The target was a bacterial SCP orthologue domain-containing protein from Actinomycetota, possibly a single domain of it.

Target sequence: MAARRSIDPAKTRAAVSSLAEWLRDPGRRPEPGRSELGDAVRLTARTLAAVAPGSSVEVRVPPFVAVQCISGPEHRRGNPPNVVETDARTWLLLATGLQTVTDAAATGALQLSGSRAGEIGQWLPLVAIDGG

Starting nanobody (both chains numbered sequentially): QVQLVESGGGSVQPGESLRLSCQASGRTIDNWVLAWYRQAPGKQRELVARILFFDIAHYGDSAWGRFTISRDNTRNTVYLQMTSLNVEDTAVYYCNGLDVGSEDGDPNEEYWGRGTQVTVSS

All structures and binding effects here were model predictions, and experiments might show otherwise.

The first design carried R50->G in CDR2 of the binder. R50 had hydrogen-bonded to the backbone of target Q122 and rested against target W123. Following this mutation, the binder was predicted to bind far less tightly than its parent, the starting nanobody, and the mutation was dropped. The model could no longer place the binder with confidence. Glycine offers neither a side-chain hydrogen bond nor a surface for the tryptophan, which suggested that the arginine had been an anchor.

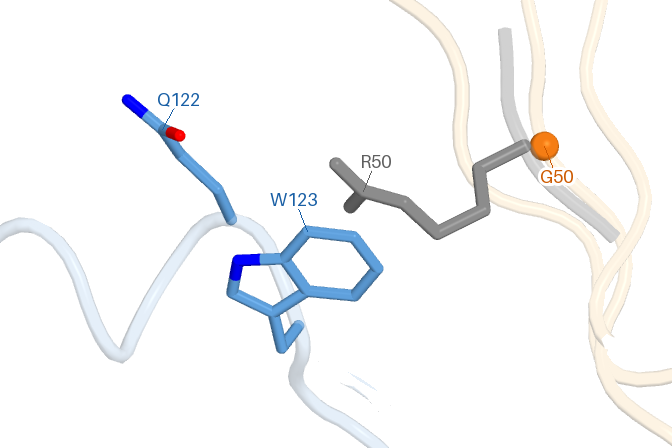
R50->G in gray (old side chain) and orange (new), with target Q122 and W123 in blue. The close-ups each come from a single predicted structure, whose polar contacts are dashed; the text goes by what most predictions agree on, which may be fewer bonds.

The next design paired F54->Y with I56->V in CDR2. F54 had touched target P9, R13 and V127, while I56 lay against target P125, V127 and A128. By the model's reckoning, this variant was a stronger binder than the parent, and both mutations were carried forward. Y54 contacted target P9, T12, L126 and V127, and the smaller V56 kept the isoleucine's partners. Tyrosine's hydroxyl might have suited the polar residues nearby, but neither mutation was tested alone.

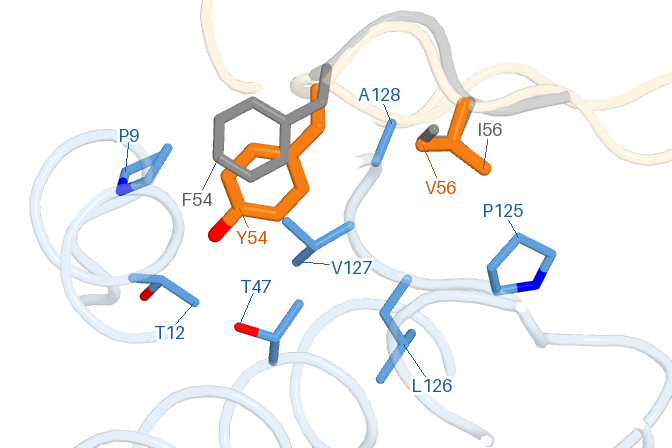
F54->Y and I56->V with target P9, T12, T47 and P125 to A128.

In CDR3, N108->P replaced an asparagine that had touched target R4 and hydrogen-bonded to both R4 and the backbone of target A50. Given this mutation, the design was expected to surpass the parent in binding, and it became the new parent. P108 gave up those bonds and sat against target P53. The nonpolar contact, or a stiffer loop, may have been worth more than hydrogen bonds that had to compete with water.

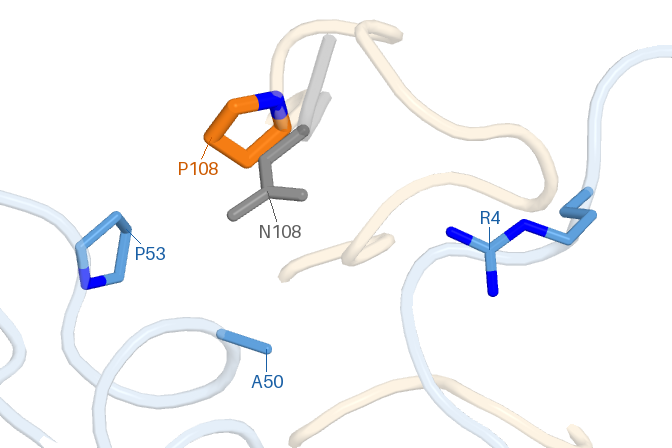
N108->P with target R4, A50 and P53.

R50->T, F53->I and L98->F were made together. Binder R50 had engaged target Q122 and W123, F53 had covered target I7, P9, T47 and V51, and L98 in CDR3 had met target P53. Predicted affinity showed a large decline, so the parent stayed. T50 had no lasting contact, I53 kept only V51, and F98 touched V51 and P53. Binder D106 gained a salt bridge to target R4, while V56 lost target A128. Losing the arginine and the aromatic ring plausibly hurt, though the effects could not be separated.

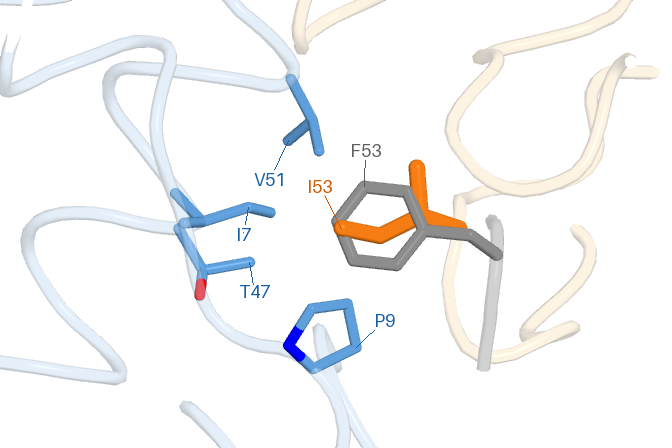
F53->I with target I7, P9, T47 and V51.

L98->V was tried alone, shortening the side chain that leaned on target P53. Following this mutation, the binder was predicted to hold the target much less tightly, and it was set aside. V98 made no consistent contact. Valine is also hydrophobic, so the likely problem was its shorter reach or its branching close to the backbone.

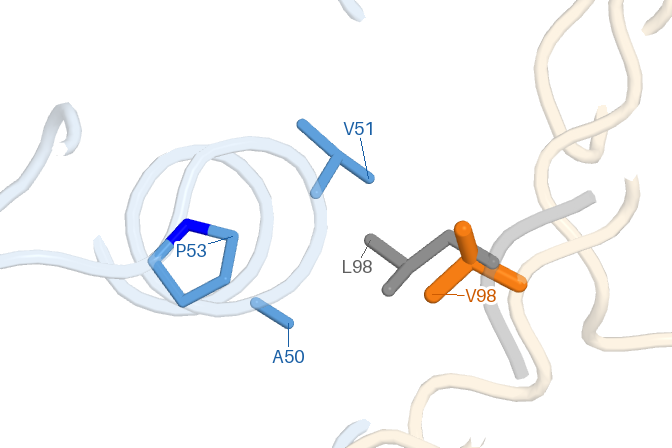
L98->V with target A50, V51 and P53.

Another design combined Y54->F with S102->G and D104->G in CDR3. In the parent, Y54 touched target P9, T12, R13 and V127, hydrogen-bonding to T12 and, through its own backbone, to R13. S102 grazed target S6, and D104 grazed target A3 to S6. The model rated this variant about as good a binder as the parent, which was retained. F54 kept the tyrosine's neighbors and added target T47, without the hydrogen bonds. G102 still brushed S6, and G104 lost contact. Unless opposing effects canceled, the hydroxyl and both CDR3 side chains contributed little.

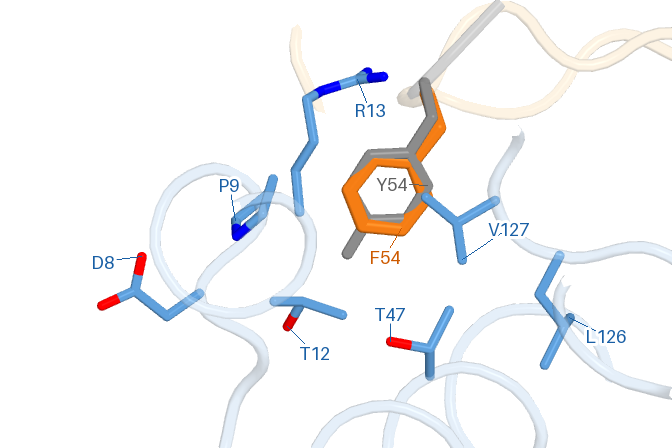
Y54->F with target D8, P9, T12, R13, T47, L126 and V127.

D104->E lengthened the acidic side chain that had skimmed target A3 to S6. The variant was expected to roughly equal the parent in binding and was not kept. E104 formed a salt bridge with target R5. An exposed ion pair on a probably mobile terminal loop may gain little over leaving both charges in water.

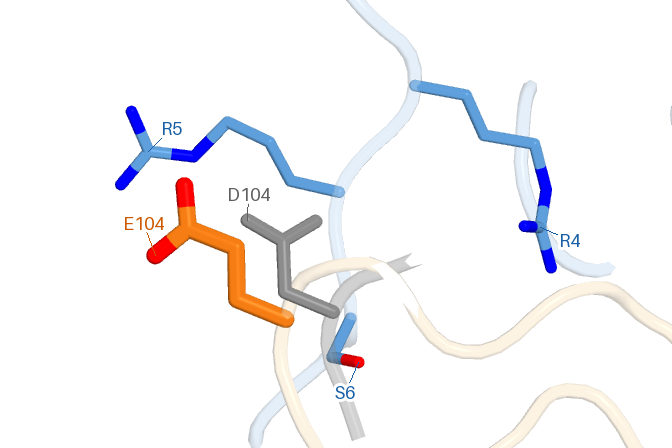
D104->E with target R4, R5 and S6.

G101->A added a methyl group at a CDR3 position with no regular target contact. Predicted affinity showed no real departure from the parent, so the glycine stayed. A101 also remained clear of the target, although binder S102 picked up a hydrogen bond to target R5. This part of the loop appeared to tolerate the methyl without profiting from it.

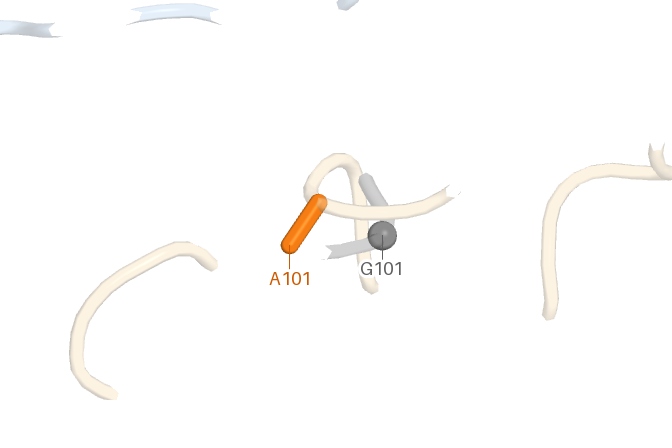
G101->A, with no target residue near enough to be drawn.

The following design brought together N31->L in CDR1, F53->W and S102->T. N31 had made no persistent contact, F53 lay over target I7, P9, T47 and V51, and S102 brushed target S6. With these mutations, the binder was predicted to bind more tightly, and all three passed into the new parent. L31 reached target R5 and P9, W53 covered I7, P9 and V51, and T102 grazed target R4. Binder Y54 gained target A10 but lost V127 and T12, including the T12 hydrogen bond. More nonpolar surface around target P9 was a plausible cause, though no mutation was isolated.

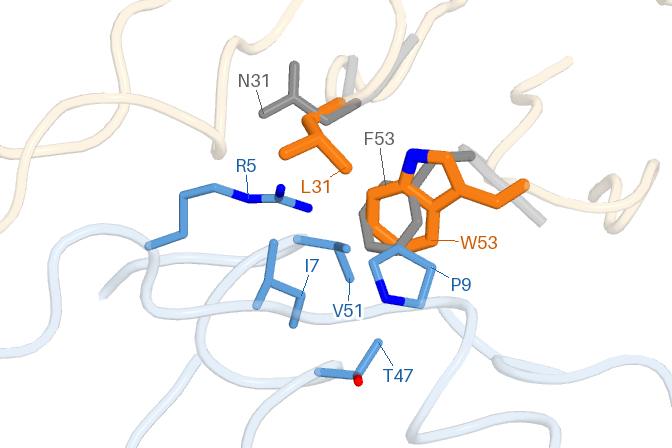
F53->W and N31->L with target R5, I7, P9, T47 and V51.

R50->K, V56->Y and L98->V came next. R50 had held target Q122 and W123, V56 had lain along target P125 to A128, and L98 had touched target V51 and P53. By the model's reckoning, this was a far weaker binder than the parent, and it was discarded. No reliable binding arrangement emerged. L98->V had already been damaging alone and might have sufficed, leaving the effects of the lysine and the bulky tyrosine unresolved.

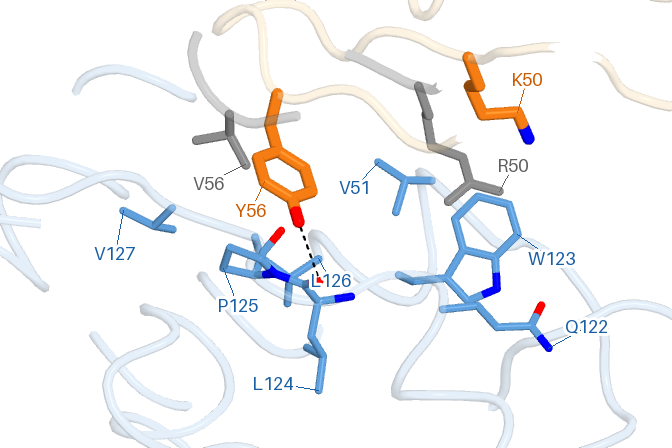
V56->Y and R50->K with target V51 and Q122 to V127.

D104->W put a large ring in place of an aspartate that now touched target R4 and shared a backbone-to-backbone hydrogen bond with it. Given this mutation, the design was expected to bind about as well as the parent, which was kept. W104 only skimmed R4. Glycine, glutamate and tryptophan had now all been tolerated here, suggesting that the side chain mattered little.

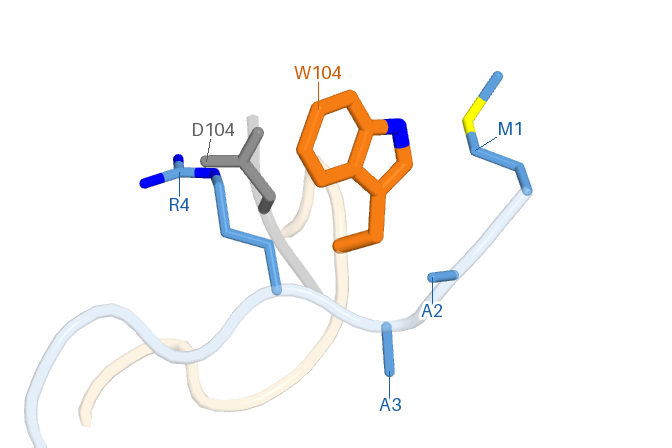
D104->W with target M1, A2, A3 and R4.

V33->M in CDR1 was combined with V100->I and P108->K in CDR3. V33 had contacted target V51, V100 had contacted target I7 and A50, and P108 now only brushed A50. Predicted affinity declined, and the mutations were not adopted. M33 added target W123, I100 added V51, and K108 grazed target R4 and A50, but binder L98 lost both V51 and target P53. The larger side chains may have crowded out the leucine. Trading proline for a positive charge near R4 could also have contributed.

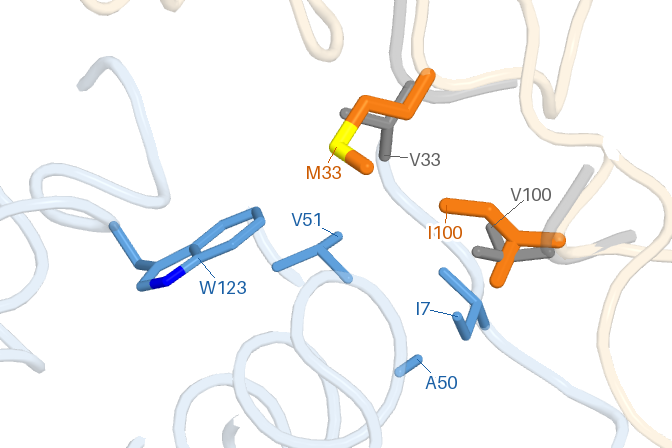
V100->I and V33->M with target I7, A50, V51 and W123.

A further design carried L31->G, W53->Y and E103->K. L31 had rested on target R5 and P9, W53 on target I7, P9 and V51, and E103 had lightly touched target R4. Following these mutations, the binder was predicted to bind less tightly, so the parent stood. G31 lost contact, Y53 kept the tryptophan's partners, and K103 grazed target S6. Binder D104 gained a salt bridge to R5 and a hydrogen bond to the S6 backbone, while Y54 lost target A10. Reduced nonpolar cover or a lysine near the target's arginines could have explained the decline.

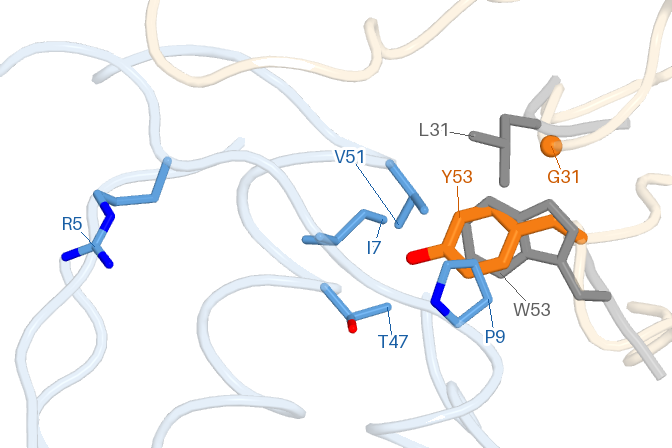
W53->Y and L31->G with target R5, I7, P9, T47 and V51.

R50->K was also paired with D104->E. R50 had met target W123 and the Q122 backbone, and D104 had met target R4. The model judged this variant a much weaker binder than the parent, and it was dropped. K50 preserved the arginine's contacts, while E104 only brushed target R5 and S6. Binder W53 gained target T47, Y54 traded target A10 for T12 and L126, V56 lost L126, and L98 lost target V51. These shifts did not readily explain so large a fall. Since D104->E had been neutral in an earlier parent, suspicion fell on the lysine, which lacks arginine's flat guanidinium group.

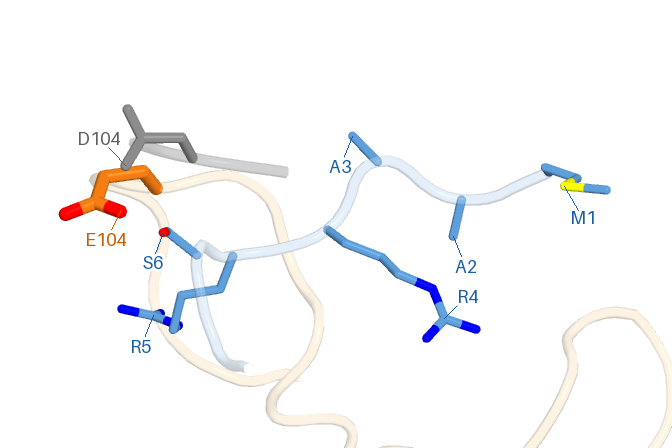
D104->E with target M1 to S6.

Y54->S and V56->T introduced small polar side chains into CDR2. Y54 had covered target P9, A10 and R13, and V56 had run along target P125 to A128. Given these mutations, the design was expected to fall far short of the parent in binding and was not kept. S54 hydrogen-bonded to the backbone of target L126 but lost the tyrosine's contacts, and T56 retained only P125. Binder L98 also lost target V51, and V100 lost target A50. The new bond probably could not repay the lost hydrophobic packing.

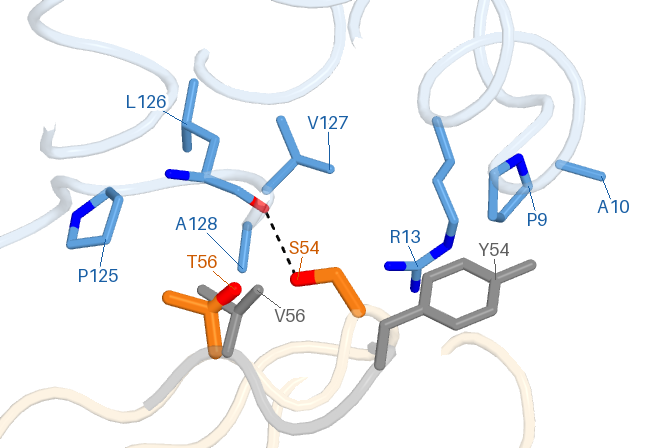
V56->T and Y54->S with target P9, A10, R13 and P125 to A128.

The best design overall carried N31->L, F53->W, F54->Y, I56->V, S102->T and N108->P. It was predicted to bind far better than the starting nanobody, with a confidently modeled interface.

Final sequence: QVQLVESGGGSVQPGESLRLSCQASGRTIDLWVLAWYRQAPGKQRELVARILWYDVAHYGDSAWGRFTISRDNTRNTVYLQMTSLNVEDTAVYYCNGLDVGTEDGDPPEEYWGRGTQVTVSS

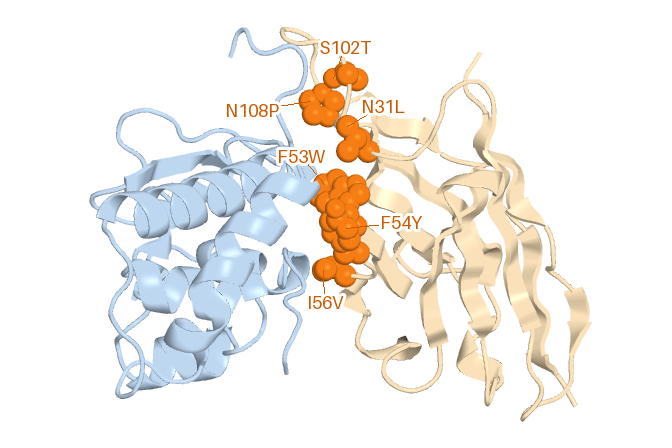
The final complex, with the target in pale blue, the binder in pale orange and side chains that differ from the start as orange spheres.

The predictions favored a largely hydrophobic interface centered on CDR2, with binder R50 held against target W123 and the Q122 backbone. Every design that replaced this arginine fared far worse, even with lysine. Aromatic residues at binder 53 and 54 suited the surface formed by target I7, P9, A10, R13 and V51, with L31 alongside, and a branched nonpolar residue at 56 suited target P125 to A128. Binder L52 and H58 also met the target's C-terminal stretch but were never varied. Around target A50, V51 and P53, the model favored leucine at binder 98 and proline at 108, with valines retained at 33 and 100.

The predictions argued against shortening L98 or putting small polar residues at both 54 and 56 and, less certainly, against enlarging 33 and 100 together. Mutations at 101 and 104 made little difference, and extra salt bridges to target R4 or R5 brought no evident gain in predicted binding.